# A nanobody against a LysR-type HTH protein

The target is an HTH lysR-type domain-containing protein from Eubacteriales.

Target sequence: MENNLKVKIRIHLFTNSKCYGPGIQEVLEKVDTFGSLRSAAADMNMAYSKAWKMVKTCEESLGFKLLISSTGGKNGGGAHLTDEARMFMEAYNQYCCEVIAFSEKLLEKKFGFYKNN

Starting nanobody, numbered sequentially along the chain: EVQLVESGGGLVQAGESLRLSCAASGSISSFYLTGWYRQPPGKQREGVAAINMLNKAYYAESVKGRFAISKANAKNTVYLQMNSLRPEDTAVYYCKVRAGGRTYWGQGTQVTVSS

Here is the predicted structure of the unmutated complex.
Amino acid sequence: MENNLKVKIRIHLFTNSKCYGPGIQEVLEKVDTFGSLRSAAADMNMAYSKAWKMVKTCEESLGFKLLISSTGGKNGGGAHLTDEARMFMEAYNQYCCEVIAFSEKLLEKKFGFYKNN
Amino acid sequence: EVQLVESGGGLVQAGESLRLSCAASGSISSFYLTGWYRQPPGKQREGVAAINMLNKAYYAESVKGRFAISKANAKNTVYLQMNSLRPEDTAVYYCKVRAGGRTYWGQGTQVTVSS
């Protein structure tokens, strides 16, 4: 049985207030995949109004739009990401990946003595 | 320039499995949010599964528990394992890759599931 020490990191970005973290990232990734905020919210077991407010609050903090509504479809409106959202999401993913990779190296360096031998 | 080649489609019977591959040619430093979409006959293209850089995967409700997305970064390849296939899974399957701030689509691979 393996008993290794592990680290978990959640990264939140701020301007004047907390505006971007794992929650909003997941919402946006699901919108990109499934085509609507309603579908993304349902998949996260989140009320649609809560997801909408989360997005709007984040847009206010960042100073640009994250979603553009597709109006007038037969099945109601959908949503798609703005170019700014795509850039921010991809930068956030890369940032998290690099921080986690570094933290894992540092964990081994600082806690290597913990190995369950 | 990124070019995508899907493979692994074909004709199978209900209950069988297929594994789709999407190989990217050219230089890609990283995949950001990549996934699989399908277009059933006479219907709109729909998202099936996606995976981000942190290996978090998302699935359409209709495929949860049956399909699994994965990637091999060293091979610039994204996979879709499709188990317990049903006739309603019949579609052209497309991979979508985001790299370098751009979206790339494959040409598609046909999956046909007969009962």

All structures here are models, and the effects on binding are estimates that no experiment has tested.

## The CDR loops and the target's acidic side chains

The first mutant pairs N52G in CDR2 with R98K in CDR3. What these swaps do, basically, is cut predicted binding sharply. In the parent, meaning the best design so far, N52 hydrogen-bonds to target E29, while R98 lies against target R86 and forms a salt bridge with E90. Glycine cannot supply that side-chain bond, and lysine lacks arginine's flat, branched head. The mutant has no reliable docked model, so either swap could be responsible. Neither is kept.

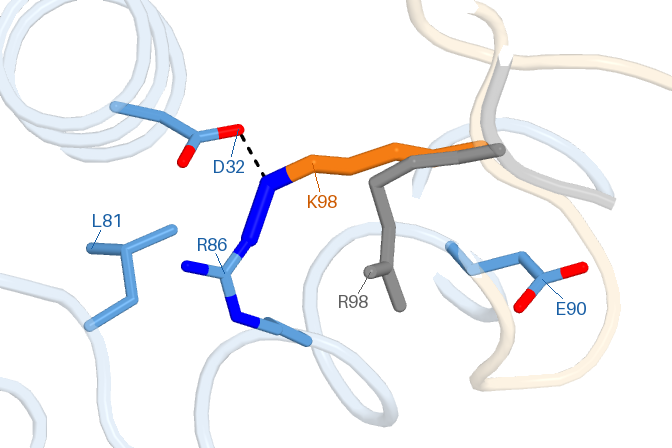
R98K near target D32, L81, R86 and E90, with the old side chain in gray, the new one in orange and target residues in blue. Each close-up shows one of several predicted models, with close polar atoms joined by dashes; the text counts only contacts that most of the models share.

If the parent takes L33W and K96Y, it is predicted to bind far less strongly. Binder L33 normally rests on target E29 and D32, and K96 pairs with the charge of D32. The new contacts cannot be placed with confidence, but two large rings might crowd this spot, and tyrosine gives up the salt bridge.

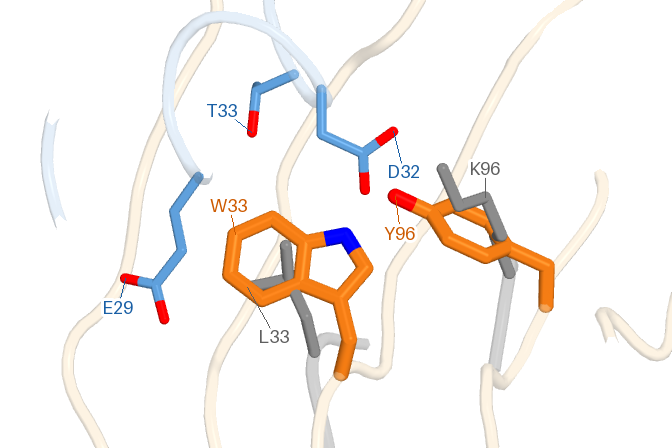
L33W and K96Y beside target E29, D32 and T33.

Next is G101A in CDR3, and the predicted verdict is an equivalent binder. Glycine only grazes target E90, whereas alanine reaches target D83 and M87. Nearby, binder Y32 picks up target R86 and M89, and binder R98 moves its salt bridge from E90 to D32. The added packing brings no clear benefit, so the parent stands.

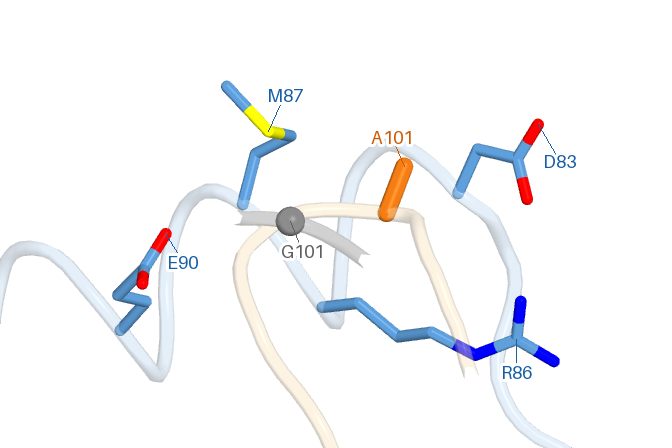
G101A among target D83, R86, M87 and E90.

Y58E leaves the nanobody a much weaker binder in the prediction. The parent's tyrosine spreads across target E26, E29, K30 and F34 and hydrogen-bonds to E29. With glutamate there is no convincing bound arrangement. The likely trouble is that it removes a broad packing surface and brings a negative charge toward two others.

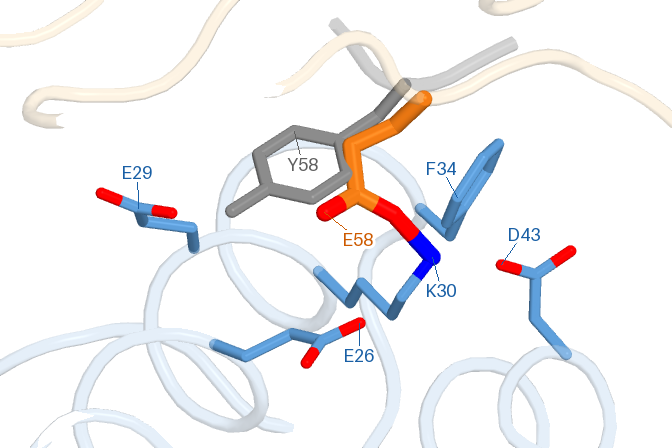
Y58E with target E26, E29, K30, F34 and D43.

## Around target E29 and D32

The L33F change hurts predicted binding. Phenylalanine sits against target E29 and D32 just as leucine does, so the contacts alone don't explain the loss. Perhaps the rigid ring fits the space less comfortably.

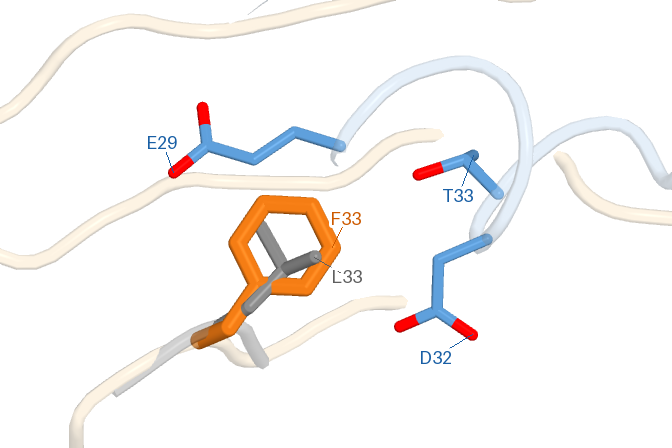
L33F against target E29, D32 and T33.

What L33K and K56R do together is greatly reduce expected binding. In the parent, L33 touches target E29 and D32, and K56 makes a salt bridge with target E26. Positive side chains look reasonable beside these acids, yet the mutant cannot be docked with confidence. Partly burying a lysine may be costly, though its effect can't be separated from the arginine's.

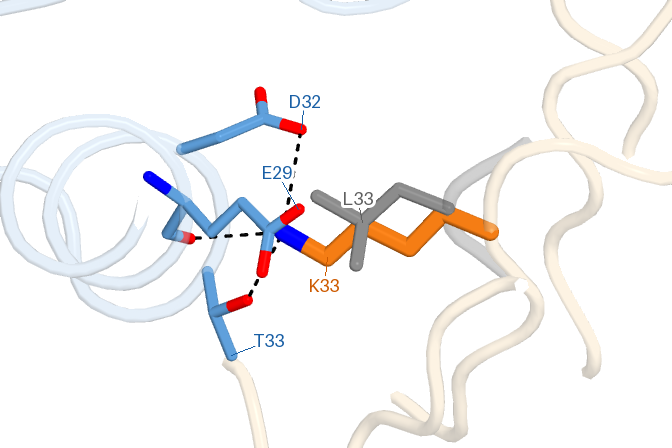
L33K alongside target E29, D32 and T33.

If we swap in L33A and G101R, the nanobody is expected to bind far more weakly. Alanine loses leucine's hold on target E29 and D32, and binder Y58 comes away from target F34. Arginine does reach target M87, where glycine only brushed E90. The lost packing is a plausible cause, but a bulky cation near target R86 could also contribute.

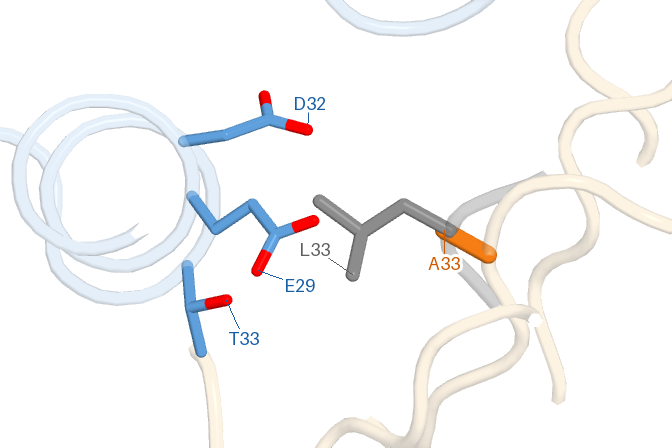
L33A facing target E29, D32 and T33.

For L33T with A50V, the computed verdict is an impaired binder. Valine keeps alanine's contact with target T33, but the binder's new threonine makes no lasting contact in place of leucine's. Binder Y58 again loses target F34, and R98 stops leaning on target R86. This suggests that short side chains at binder position 33 fall short of the surface, although neither short one is tested alone. The starting design remains the parent.

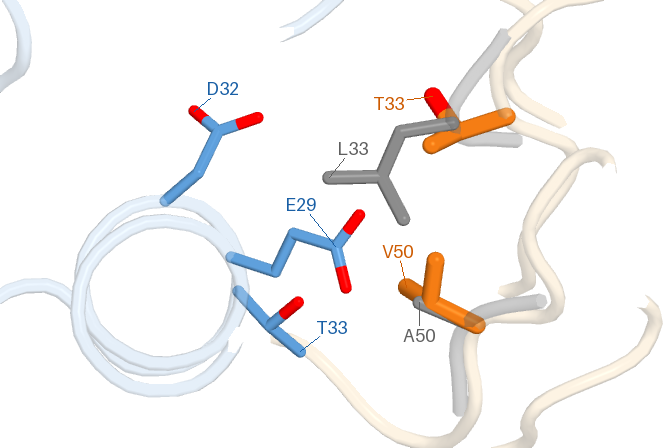
L33T and A50V near target E29, D32 and T33.

K96R leaves the nanobody an equally good binder, as modelled. Arginine preserves lysine's salt bridge to target D32 and adds a hydrogen bond to that residue's backbone. Binder R98 also turns from target E90 to D32, and Y32 gains target M89. Either positive side chain seems to serve, and lysine stays.

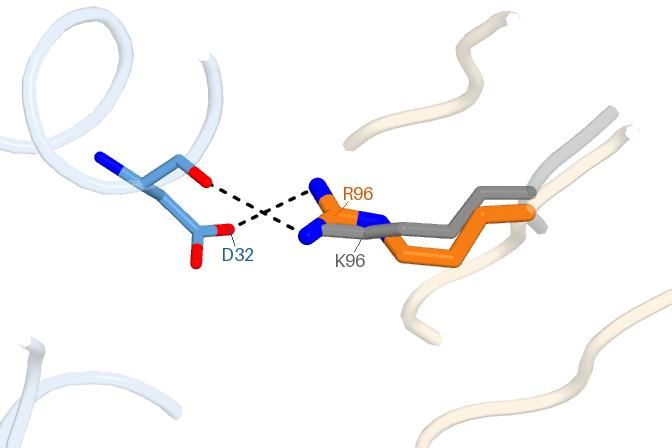
K96R next to target D32.

## CDR2 across the target's helices

The combined N52K and L54F change badly hurts predicted binding. The parent's N52 hydrogen-bonds to target E29, and its L54 nestles against target C96 and C97. Both replacements are larger and might hold the loop off the surface, but without a trustworthy model of the complex that is only a guess.

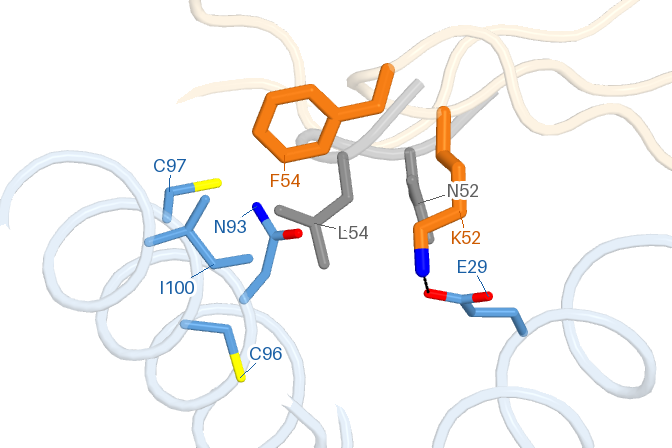
N52K and L54F with target E29, N93, C96, C97 and I100.

What N52Y does on its own is reduce predicted binding. Asparagine engages only target E29, while tyrosine lies against it, bonds to its backbone and also hydrogen-bonds to target D32 and T33. Binder Y32 gains target N93, and K56 gains a salt bridge to E29. However, binder L33 loses target E29 and D32, and M53 loses target Q94. The ring apparently earns its bonds at the expense of its neighbours' packing, and the parent keeps asparagine.

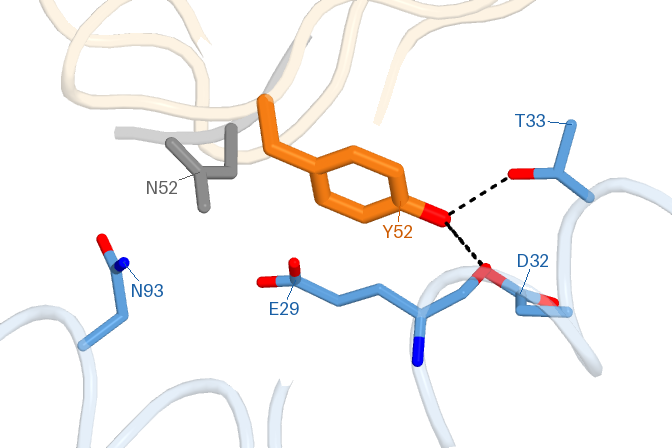
N52Y amid target E29, D32, T33 and N93.

## The target helix from D83 to C97

If the parent takes Y32W in CDR1 and T103S in CDR3, it is predicted to bind more strongly. Tyrosine touches only target E90, whereas the broader tryptophan covers R86, M89 and E90. Binder R98 shifts its salt bridge from target E90 to D32, and the backbone of binder G100 now hydrogen-bonds to E90. Position 103 has no steady contact before or after, which makes tryptophan the likelier contributor, though the pair doesn't prove it. Both swaps go into the new parent.

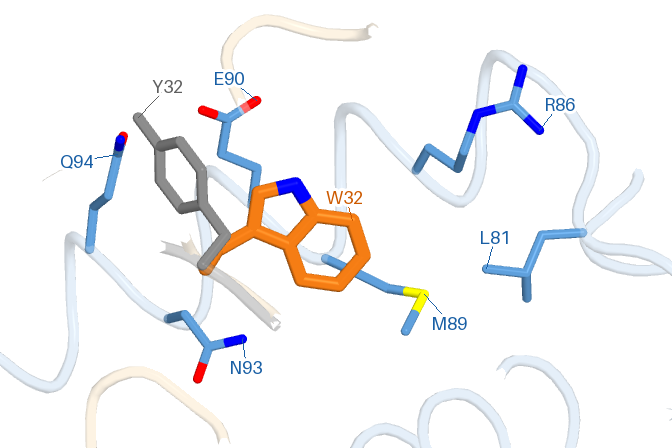
Y32W with target R86, M89, E90, N93 and their neighbours.

For W32N with Y59W, the predicted verdict is a binder on a par with this parent. Asparagine trades tryptophan's packing on target R86 and M89 for hydrogen bonds to N93 and the E90 backbone. Binder R98 regains its bridge to E90, while Y37 loses its bond to the backbone of target D32. Either ring at position 59 merely skims target F34 and D43. Polar bonds may therefore compensate for packing at position 32, but neither swap is adopted.

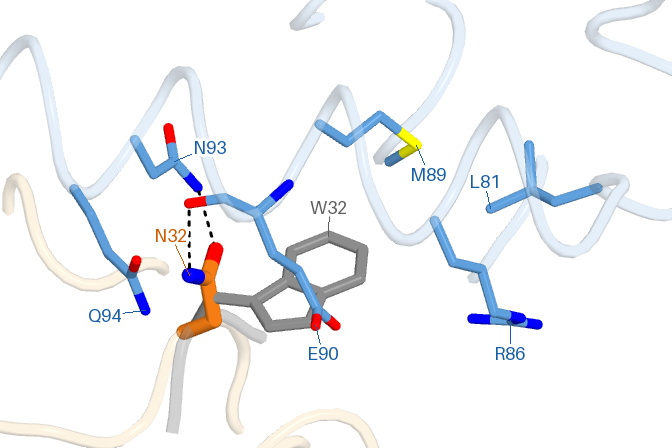
W32N beside target R86, M89, E90 and N93.

L54T leaves a weaker binder in the prediction. Leucine packs against target C96 and C97, while threonine hardly reaches N93 and C97. Those cysteines offer a fairly nonpolar patch, which a shorter, more polar side chain probably covers poorly. Leucine stays.

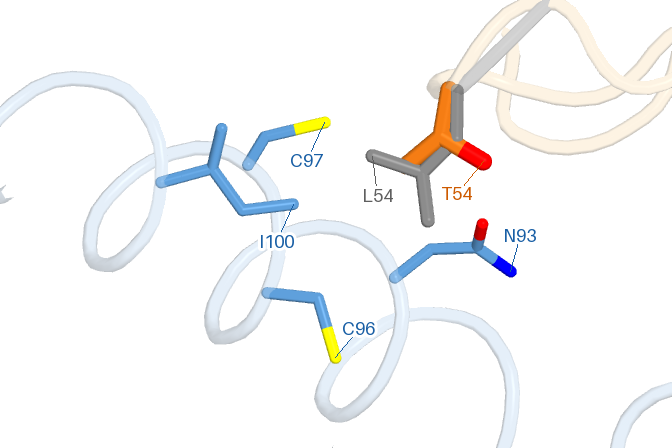
L54T opposite target N93, C96, C97 and I100.

The G101A change, now made alongside W32 and S103, helps predicted binding. Glycine is only in glancing contact with target R86 and E90. Alanine settles on D83 and M87, as it did earlier, but this time its backbone also hydrogen-bonds to target R86, and the backbone of binder W32 bonds to target N93. Those bonds may be why a swap that was neutral in the starting design pays off here. A101 joins the parent.

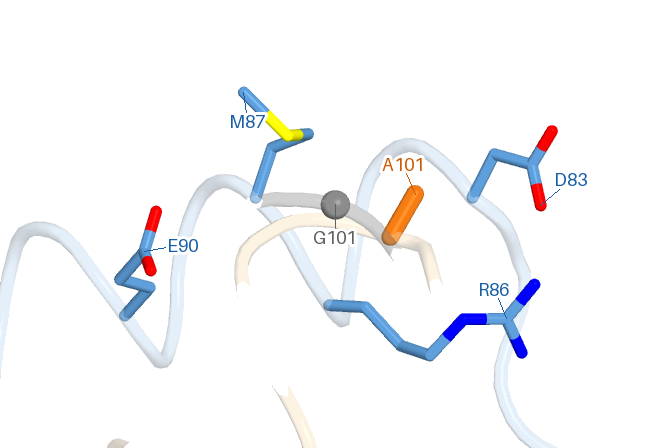
G101A in the W32 and S103 background, with target D83, R86, M87 and E90.

What A50G and G100S do, basically, is lower expected binding by a wide margin. Without its methyl group, position 50 all but lets go of target T33. Serine keeps glycine's backbone bond to target E90, but binder W32 loses its bond to N93, L54 slips off C96, and A101 leaves D83. Binder M53 and K56 gain some packing, evidently not enough. The scattered changes suggest a shift in how the nanobody sits, which either swap could cause. Both are dropped.

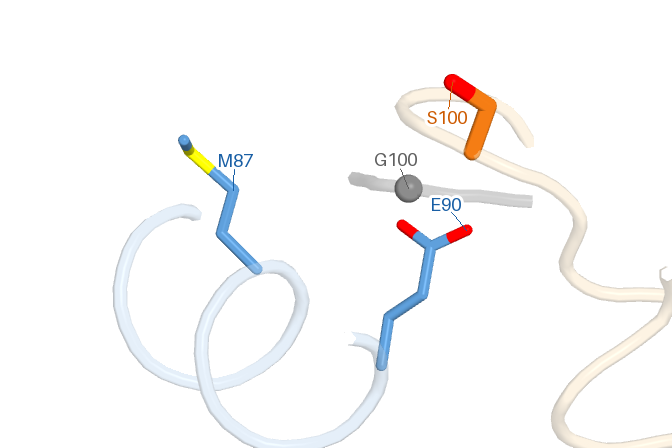
G100S near target M87 and E90.

## The edge around target F34

If the parent is given Y59F, it is predicted to bind about as strongly. Both rings make only marginal contact with target F34 and D43, so the hydroxyl appears to do little at the interface. Tyrosine is retained.

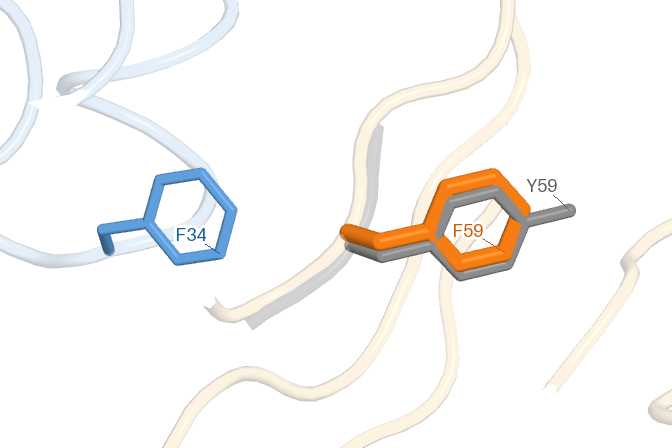
Y59F beside target F34.

For Y58F, the modelled verdict is an equivalent binder. Phenylalanine gives up the hydrogen bond to target E29 and the contact with E26, but still lies across E29, K30 and F34 and adds target T33. Set beside Y58E, this suggests that the ring matters more than its hydroxyl. The parent is unchanged.

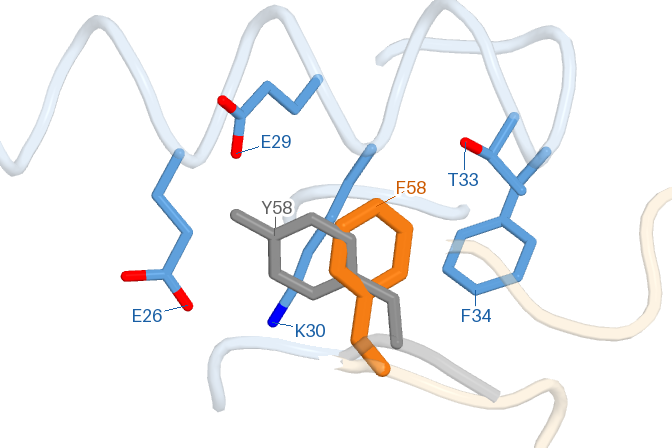
Y58F with target E26, E29, K30, T33 and F34.

## The whole interface

The best design carries Y32W, G101A and T103S. It is predicted to bind far better than the starting nanobody, and its interface is modelled with confidence.

Final sequence: EVQLVESGGGLVQAGESLRLSCAASGSISSFWLTGWYRQPPGKQREGVAAINMLNKAYYAESVKGRFAISKANAKNTVYLQMNSLRPEDTAVYYCKVRAGARSYWGQGTQVTVSS

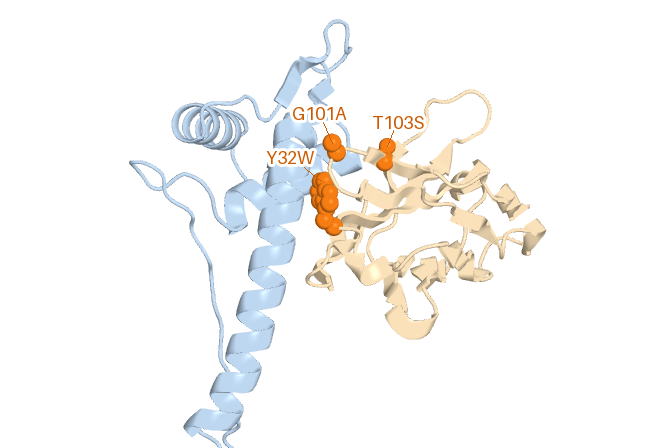
The final complex, with the target in pale blue, the binder in pale orange and the Y32W, G101A and T103S side chains as orange spheres.

On the target's acidic stretch from E26 to F34, the predictions favor a close fit: leucine at binder position 33, asparagine at 52 to bond with target E29, and tyrosine or phenylalanine at 58. Binder A50 rests on target T33, and K56, K96 and R98 supply positive partners for target E26 and D32, with arginine equally acceptable at 96.

Along the target's D83 to C97 helix, they favor a nonpolar leucine at binder position 54, and tryptophan at 32 combined with a small alanine at 101, with the backbones of G100 and A101 bonding to target E90 and R86. A hydrogen-bonding asparagine at 32 looks like a workable alternative, and peripheral position 59 accepts each aromatic tried.

The predictions argue against an acid at 58, a short polar residue at 54, and bulkier side chains at 33 or 52. Shrinking 33, 50 or 52 also fares poorly, though only ever in company with another swap. Extra contacts do not guarantee better predicted binding, so each swap needs judging by what its neighbours gain or lose in that particular parent.